# Reading a nanobody interface, substitution by substitution

The target was a regulator of ribonuclease activity B domain-containing protein, and the sequence used may represent just one domain of it. The binding site lay mostly across beta strands and their neighboring loops, a surface that mixes acidic side chains with aromatic and other nonpolar ones.

Target sequence: MTRDYEQFPDDDNGNVLWQMAEDGDDLTELHEIEFSIAFHDQKNAEQCALYLLYQEQKVSLFQDDSVEPNEWVITIFVNMEPEYSDIVDLEQWFASIAEKFQGEYDGWGCMAYVFEEDEEDDLLQ

The binder was a nanobody (VHH) of 115 residues, with three variable loops, CDR1 to CDR3, supported by a framework.

Starting sequence: QLQLVESGGGLVQAGGSMRLSCAASRNIVNYYMGWHRQAPGKQRELVAKIGRKLIRYADSVKGRFTISRDNTKNTVYLQMNSLKVEDTAVYYCAATDRFRGETYWGQGTQVTVSS

Here is the predicted structure of the unmutated complex.
């Protein structure tokens, strides 16, 4: 009922940010934001990861074996206040890097938000 | 543990449409979500997979099936159009934890396409 659509536009990114705020997350604090790039070729994923490391980014590489053929996923971790326009700017940058290495950008998420919900409710029972 | 519950299956005539839903017990933002199917005597096969933005389809369903997700409702959908008898199968929702690679499965919903 009190959604500011300039801060939280009615699109995928705005909807995620609004849901975080509705759940009581303080978006003025630093969050570890995860950006993902998917590859069909392991060597391309590795070269992209090396490039990102050269750009001083924190990254991980994970093989997704839930599909055939398998995919490789780079996750880029950025410590930031999750503000809509900054998220969009980083998405554009990482999408351009993904294209350079024949990968495909696959959006962003926030690990700390999910982790905090699991800890309290599960342990009390 | 993430729980997945499928709904929307049933009997449909060839050429018809059907929409499957998969409700998750918790936030699915960090999962790769998908639909798989298993016909009698066949191995389970991927139908569609959706990441945060990327979508993959099996060749046999391209142009007829559409996967989508609504992270605010923790729900994934499979819209199936132009259904064929060979689409008859049990359809399973799957969620793959992108962090550890674990895959969670629903119990399945039957789709039967009659000619």
């Amino acid at each position: 009922m009190t959604r500011d659509y300039e801060q939280f536009p009615d699109d995928d990114n705005g909807n995620v940010l609004w849901q975080m705020a509705e759940d009581g997350d303080d978006l003025t604090e630093l969050h570890e934001i995860e950006f993902s790039i998917a590859f069909h070729d392991q060597k391309n994923a590795e070269q992209c990861a090396l490039y990102l490391l050269y750009q001083e980014q924190k990254v991980s590489l994970f093989q997704d074996d839930s599909v055939e053929p398998n995919e490789w996923v780079i996750t880029i971790f950025v410590n930031m206040e999750p503000e809509y326009s900054d998220i969009v700017d980083l998405e554009q940058w990482f999408a351009s890097i993904a294209e350079k290495f024949q990968g495909e950008y696959d959006g962003w998420g926030c690990m700390a938000y999910v982790f905090e919900e699991d800890e309290e409710d599960d342990l009390l029972q | 543990q993430l729980q997945l519950v499928e709904s929307g299956g049933g009997l449909v005539q060839a050429g018809g449409s059907m929409r499957l839903s998969c409700a998750a017990s918790r936030n699915i933002v960090n999962y790769y979500m998908g639909w798989h199917r298993q016909a009698p005597g066949k191995q389970r096969e991927l139908v569609a997979k959706i990441g945060r933005k990327l979508i993959r389809y099996a060749d046999s369903v391209k142009g007829r099936f559409t996967i989508s997700r609504d992270n605010t409702k923790n729900t994934v959908y499979l819209q199936m159009n132009s259904l064929k008898v060979e689409d008859t199968a049990v359809y399973y929702c799957a969620a793959t934890d992108r962090f550890r690679g674990e895959t969670y499965w629903g119990q399945g919903t039957q789709v039967t396409v009659s000619s």

All structures and binding effects described here were computed, and none was measured. A script chose the substitutions, and each candidate was built on and compared with the best design so far, called the reference. Residues are numbered sequentially along each chain, without an antibody numbering scheme.

## 1. L54R and R56P

The first candidate combined L54R and R56P in CDR2 and ranked lower than the starting design. Originally, the binder's L54 lay against target residues E104 and D106, with a backbone hydrogen bond to D106. Nearby, R56 touched the target's H40 and formed salt bridges with E71 and E104.

The altered nanobody could not be placed reliably on the target. Proline cannot form salt bridges and restricts the backbone, which may have contributed, but the effects of the two substitutions could not be separated.

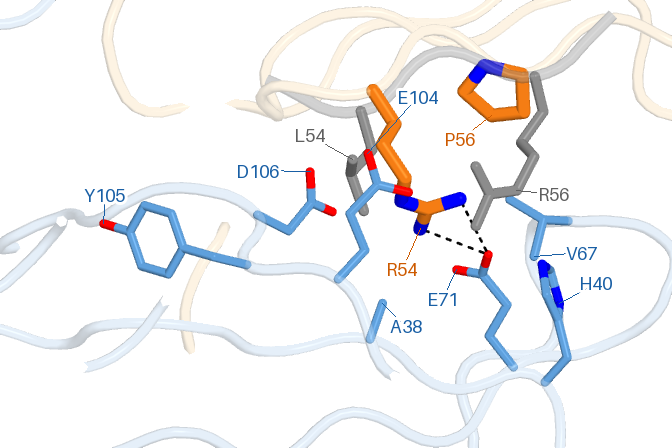
L54R and R56P near target residues H40, E71, E104 and D106, with old side chains in gray, new ones in orange and target residues in blue. Throughout, dashed lines are the polar contacts of just the one model drawn; some don't hold up in repeat predictions, and the text doesn't count them.

## 2. R56H

R56H, alone in CDR2, also ranked lower, and the starting design remained the reference. No dependable binding arrangement emerged. Histidine is shorter than arginine and mostly uncharged at neutral pH, so it probably could not replace the salt bridges to the target's E71 and E104.

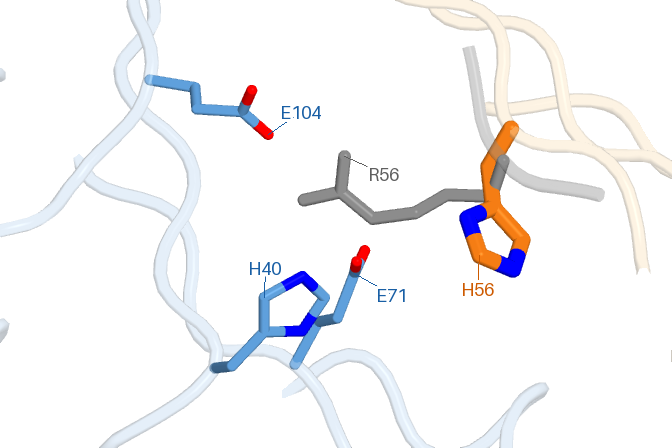
R56H beside target residues H40, E71 and E104.

## 3. N27V

In CDR1, N27V left the ranking about the same and was not kept. The asparagine had no consistent partner, whereas valine rested against the target's Y113. The binder's F99 also picked up a contact with the target's T75. Extra contacts in a model do not necessarily add up to higher predicted affinity.

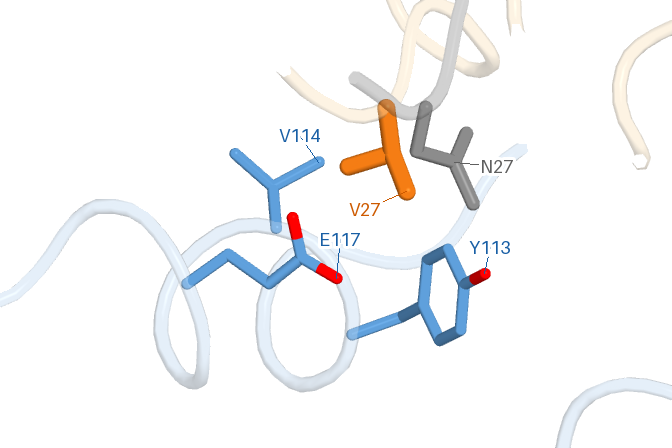
N27V with target residues Y113, V114 and E117.

## 4. R56L

The CDR2 substitution R56L was expected to reduce affinity and was set aside. The modelled complex was too uncertain to interpret. Leucine offers nonpolar bulk but nothing to pair with the target's E71 and E104, suggesting that filling space here was not enough.

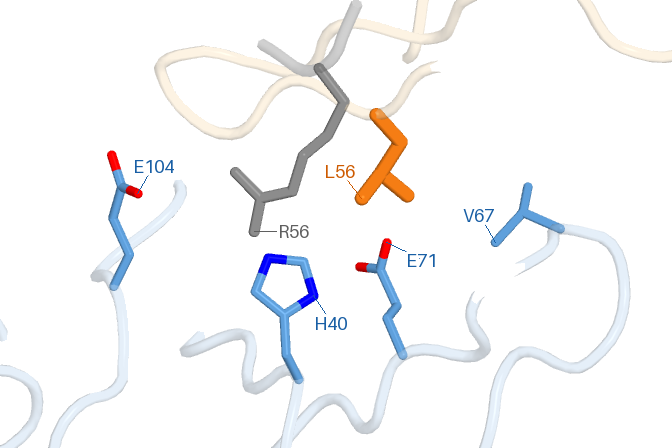
R56L among target residues H40, V67, E71 and E104.

## 5. R52Y

With R52Y in CDR2, the candidate ranked higher and became the reference. Like arginine, tyrosine lay across the target's D106, G107 and W108 and made a backbone hydrogen bond to D106. Arginine's hydrogen bond to the backbone of W108 disappeared.

The contacts alone therefore did not explain the gain. One possibility is that a flat, rigid ring suited the surface at G107, where glycine's lack of a side chain leaves the strand accessible.

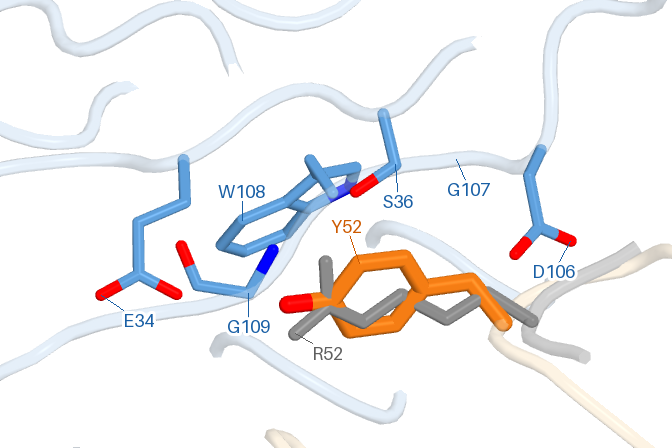
R52Y with target residues E34, S36 and D106 through G109.

## 6. N30M and Y52E

Pairing N30M in CDR1 with Y52E in CDR2 gave a candidate that ranked lower, and neither substitution was retained. In the reference, N30 hydrogen-bonded to the backbone of the target's C110, while Y52 covered D106 through W108. The new contacts could not be determined with confidence.

Methionine lacks asparagine's hydrogen-bonding amide, and glutamate would bring negative charge close to the target's D106. Either change, or both, could have been responsible.

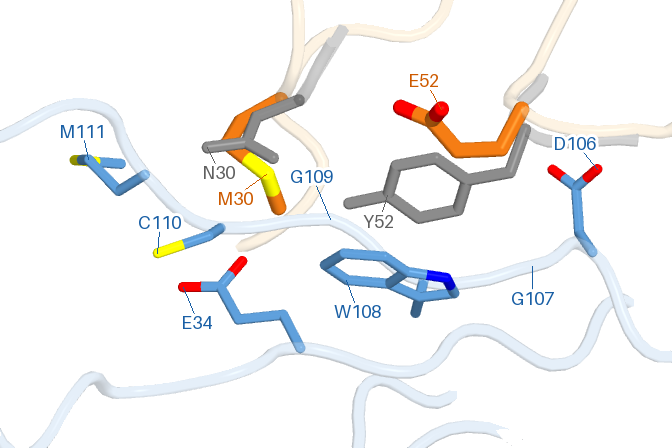
N30M and Y52E near target residues E34, D106, W108 and C110.

## 7. Y52I

Y52I in CDR2 ranked about level with the reference, so tyrosine stayed. Isoleucine preserved the packing against the target's D106, G107 and W108, along with the backbone hydrogen bond. Elsewhere, the binder's R98 gained a salt bridge to the target's E34, while N30 lost its bond to C110.

This suggested that an aromatic ring was not essential at position 52, and that an uncharged side chain with ample nonpolar surface could serve.

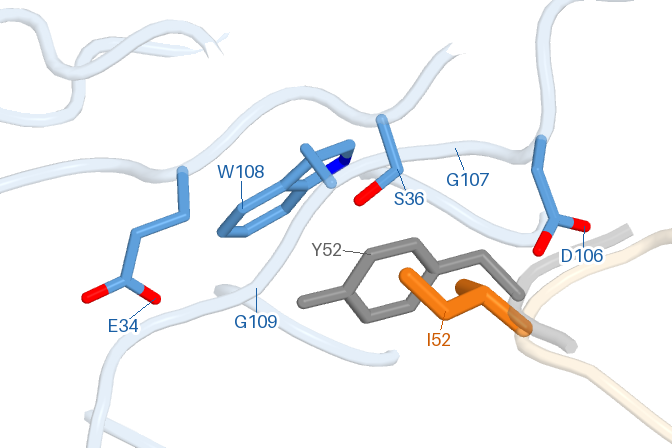
Y52I beside target residues D106, G107, W108 and G109.

## 8. R56K

The next candidate carried R56K in CDR2 and ranked lower, leaving the reference unchanged. Arginine had bridged the target's E71 and E104, but with lysine the prediction did not settle on a reliable complex.

Because lysine is also positive, charge alone seemed insufficient. Arginine reaches slightly farther, and its broad guanidinium group can donate hydrogen bonds in several directions, which may have let it engage both glutamates at once.

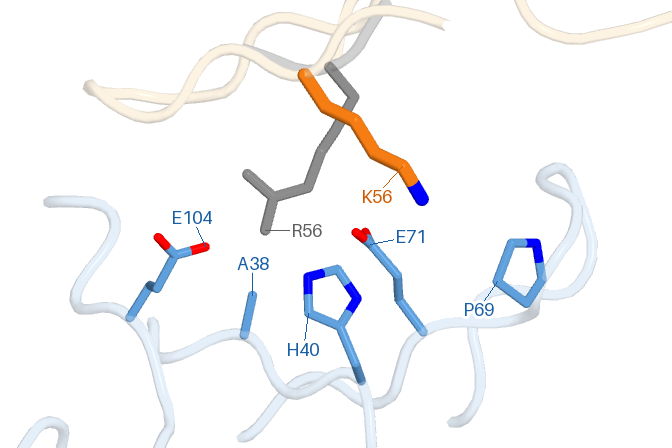
R56K with target residues H40, P69, E71 and E104.

## 9. R100T

R100T in CDR3 was expected to enhance affinity and was carried forward. Neither arginine nor threonine made a persistent contact with the target, so the interface offered no direct explanation. A change in the loop's preferred shape is conceivable, but remained speculation.

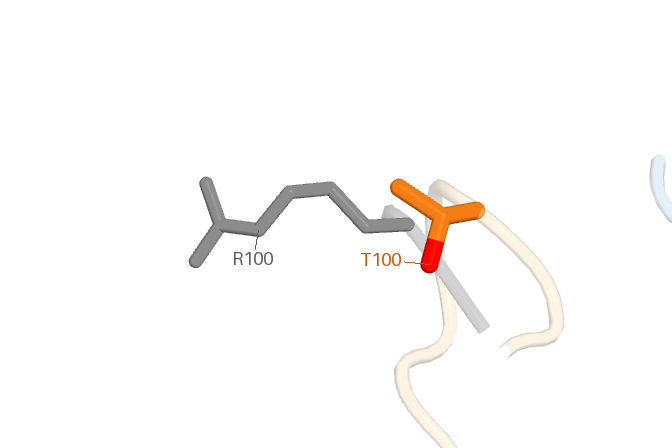
R100T, with no target residue close enough to be drawn.

## 10. Y32R

After Y32R in CDR1, the design ranked far higher and became the new reference. Tyrosine had leaned on the target's F62 and V73. Arginine gave up F62, kept V73 and added salt bridges to D64 and E71. The binder's K49 lost its own bridge to E71 but gained a hydrogen bond to the target's S66, which the binder's H36 now touched as well.

Arginine appeared to match this mixed patch well, with a hydrocarbon stem that can lie against valine and a charged tip that can pair with the acids beside it.

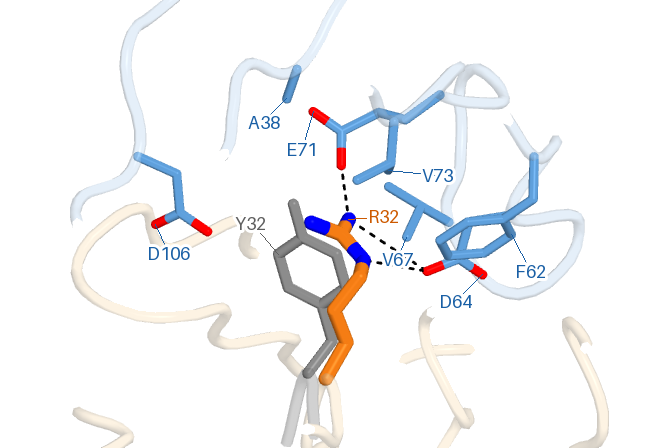
Y32R among target residues F62, D64, E71 and V73.

## 11. D97N

D97N in CDR3 ranked lower and was dropped. Both aspartate and asparagine only grazed the target's F62, and the binder's F99 gained a contact with the target's M111. These contacts did not account for the decline. Even against an acidic target, removing a negative charge was no guarantee of improvement.

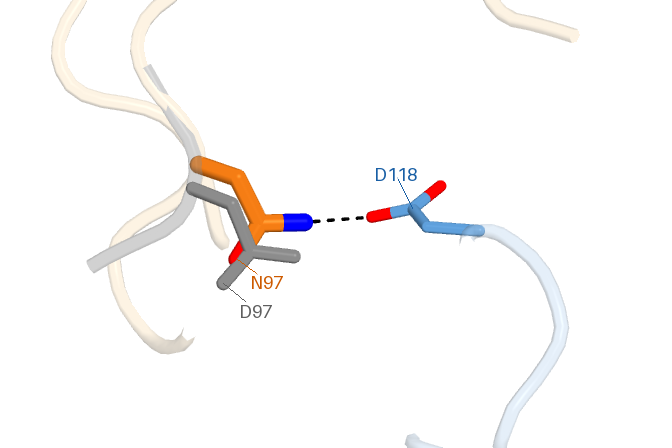
D97N with target residue D118.

## 12. L54F

The CDR2 substitution L54F was expected to reduce affinity sharply, so leucine was retained. It had fitted against the target's E104, Y105 and D106, with a backbone hydrogen bond to D106. Phenylalanine yielded no trustworthy placement of the nanobody.

Both side chains are hydrophobic, which pointed to size or shape as the likely problem. The larger ring may have kept CDR2 from sitting close to the target strand.

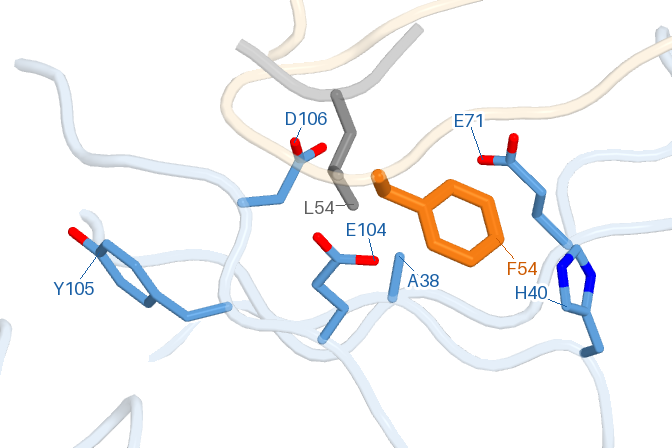
L54F near target residues A38, E104, Y105 and D106.

## 13. N30F and F99I

Together, N30F in CDR1 and F99I in CDR3 ranked higher, and both entered the reference. By this stage, N30 only brushed the target's E34 and M111, whereas phenylalanine settled against E34, G109, C110 and M111. At binder position 99, isoleucine kept the contact with the target's F77 but not the one with E34.

Broader packing by CDR1 was a plausible contributor, as was a better fit in CDR3. Neither substitution was tested alone, so the credit belonged to the pair.

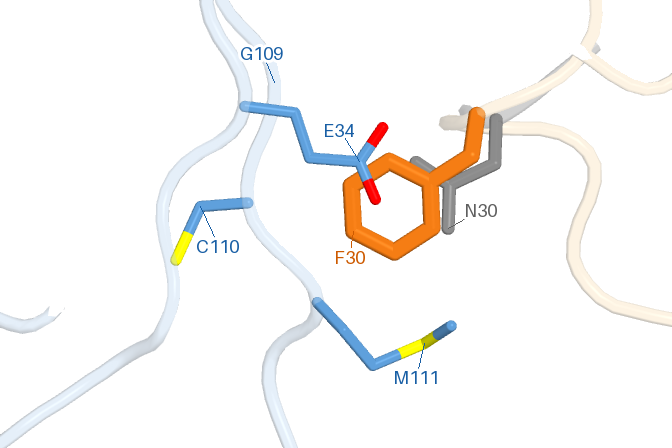
N30F beside target residues E34, G109, C110 and M111.

## 14. R56S

With R56S in CDR2, the candidate ranked far lower and was discarded. The salt bridges to the target's E71 and E104 vanished, and serine found no lasting partner. It was presumably too short, besides lacking the charge, to do arginine's job. A new contact between the binder's T103 and the target's S66 evidently did not compensate.

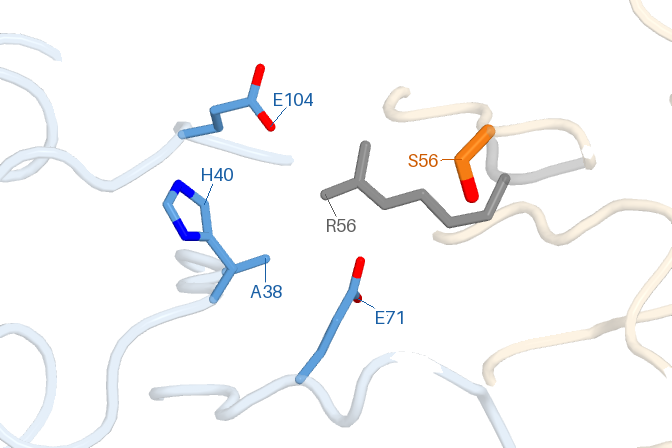
R56S with target residues A38, H40, E71 and E104.

## 15. T103D

T103D in CDR3 left predicted affinity essentially unchanged, and threonine stayed. Both side chains merely skimmed the target's S66. The position seemed peripheral enough to tolerate a negative charge.

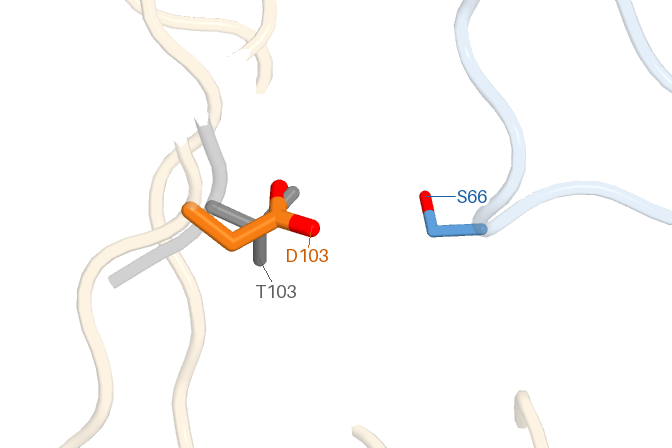
T103D near target residue S66.

## 16. R56K and T96H

A candidate combining R56K in CDR2 with T96H in CDR3 ranked far lower and was not adopted. In place of arginine's bridges to the target's E71 and E104, lysine made only glancing contact with E68 and P69. Histidine lay against the target's D64, whereas threonine had touched F62. The binder's R98 also exchanged F62 for V73, and Y52 lost a hydrogen bond to the target's E34.

R56K alone had ranked lower in an earlier reference, making the missing salt bridges a likely cause. The share due to T96H remained unknown.

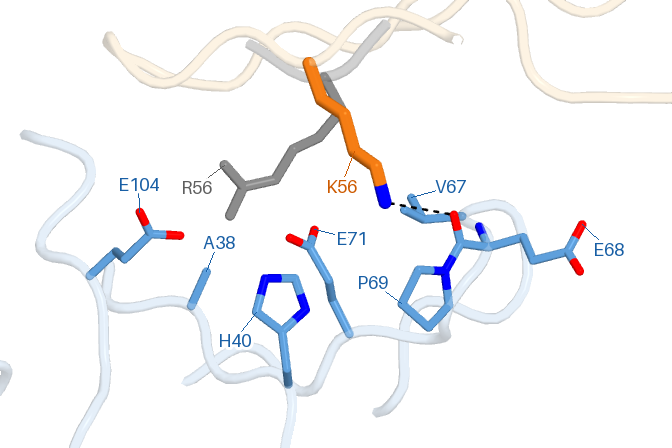
R56K among target residues E68, P69, E71 and E104.

## The resulting design

The best design overall was candidate 13, which carried N30F, Y32R, R52Y, F99I and R100T. It ranked far higher than the start, and its interface was predicted with confidence.

Final sequence: QLQLVESGGGLVQAGGSMRLSCAASRNIVFYRMGWHRQAPGKQRELVAKIGYKLIRYADSVKGRFTISRDNTKNTVYLQMNSLKVEDTAVYYCAATDRITGETYWGQGTQVTVSS

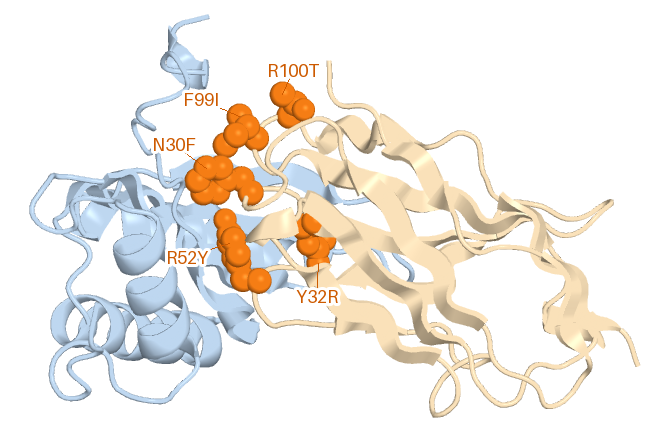
The whole final complex, with the target in pale blue, the binder in pale orange and the side chains that differ from the start as orange spheres.

## What this target wants from a binder

The predictions favored arginine at binder positions 32 and 56, where it could bridge the target's acids: D64 and E71 for R32, and E71 and E104 for R56. The binder's K49, K53 and R98 added salt bridges to D64, E91 and D106 respectively, although those positions were never varied.

Alongside these charges, the models favored close packing on the target stretch from E104 to M111. That meant leucine at binder position 54 and tyrosine or isoleucine at 52, with both positions making backbone hydrogen bonds to D106. The binder's F30, against G109 through M111, and I99, against F77, were favored as a pair. Threonine at 100 and aspartate at 97 were preferred to the alternatives tried, for reasons the contacts did not reveal.

The predictions argued against replacing R56, even with lysine, against enlarging L54 to phenylalanine, and against combining methionine at 30 with glutamate at 52. Overall, they favored positive charge placed where it could reach specific carboxylates, next to uncharged side chains sized to fit the target's strands.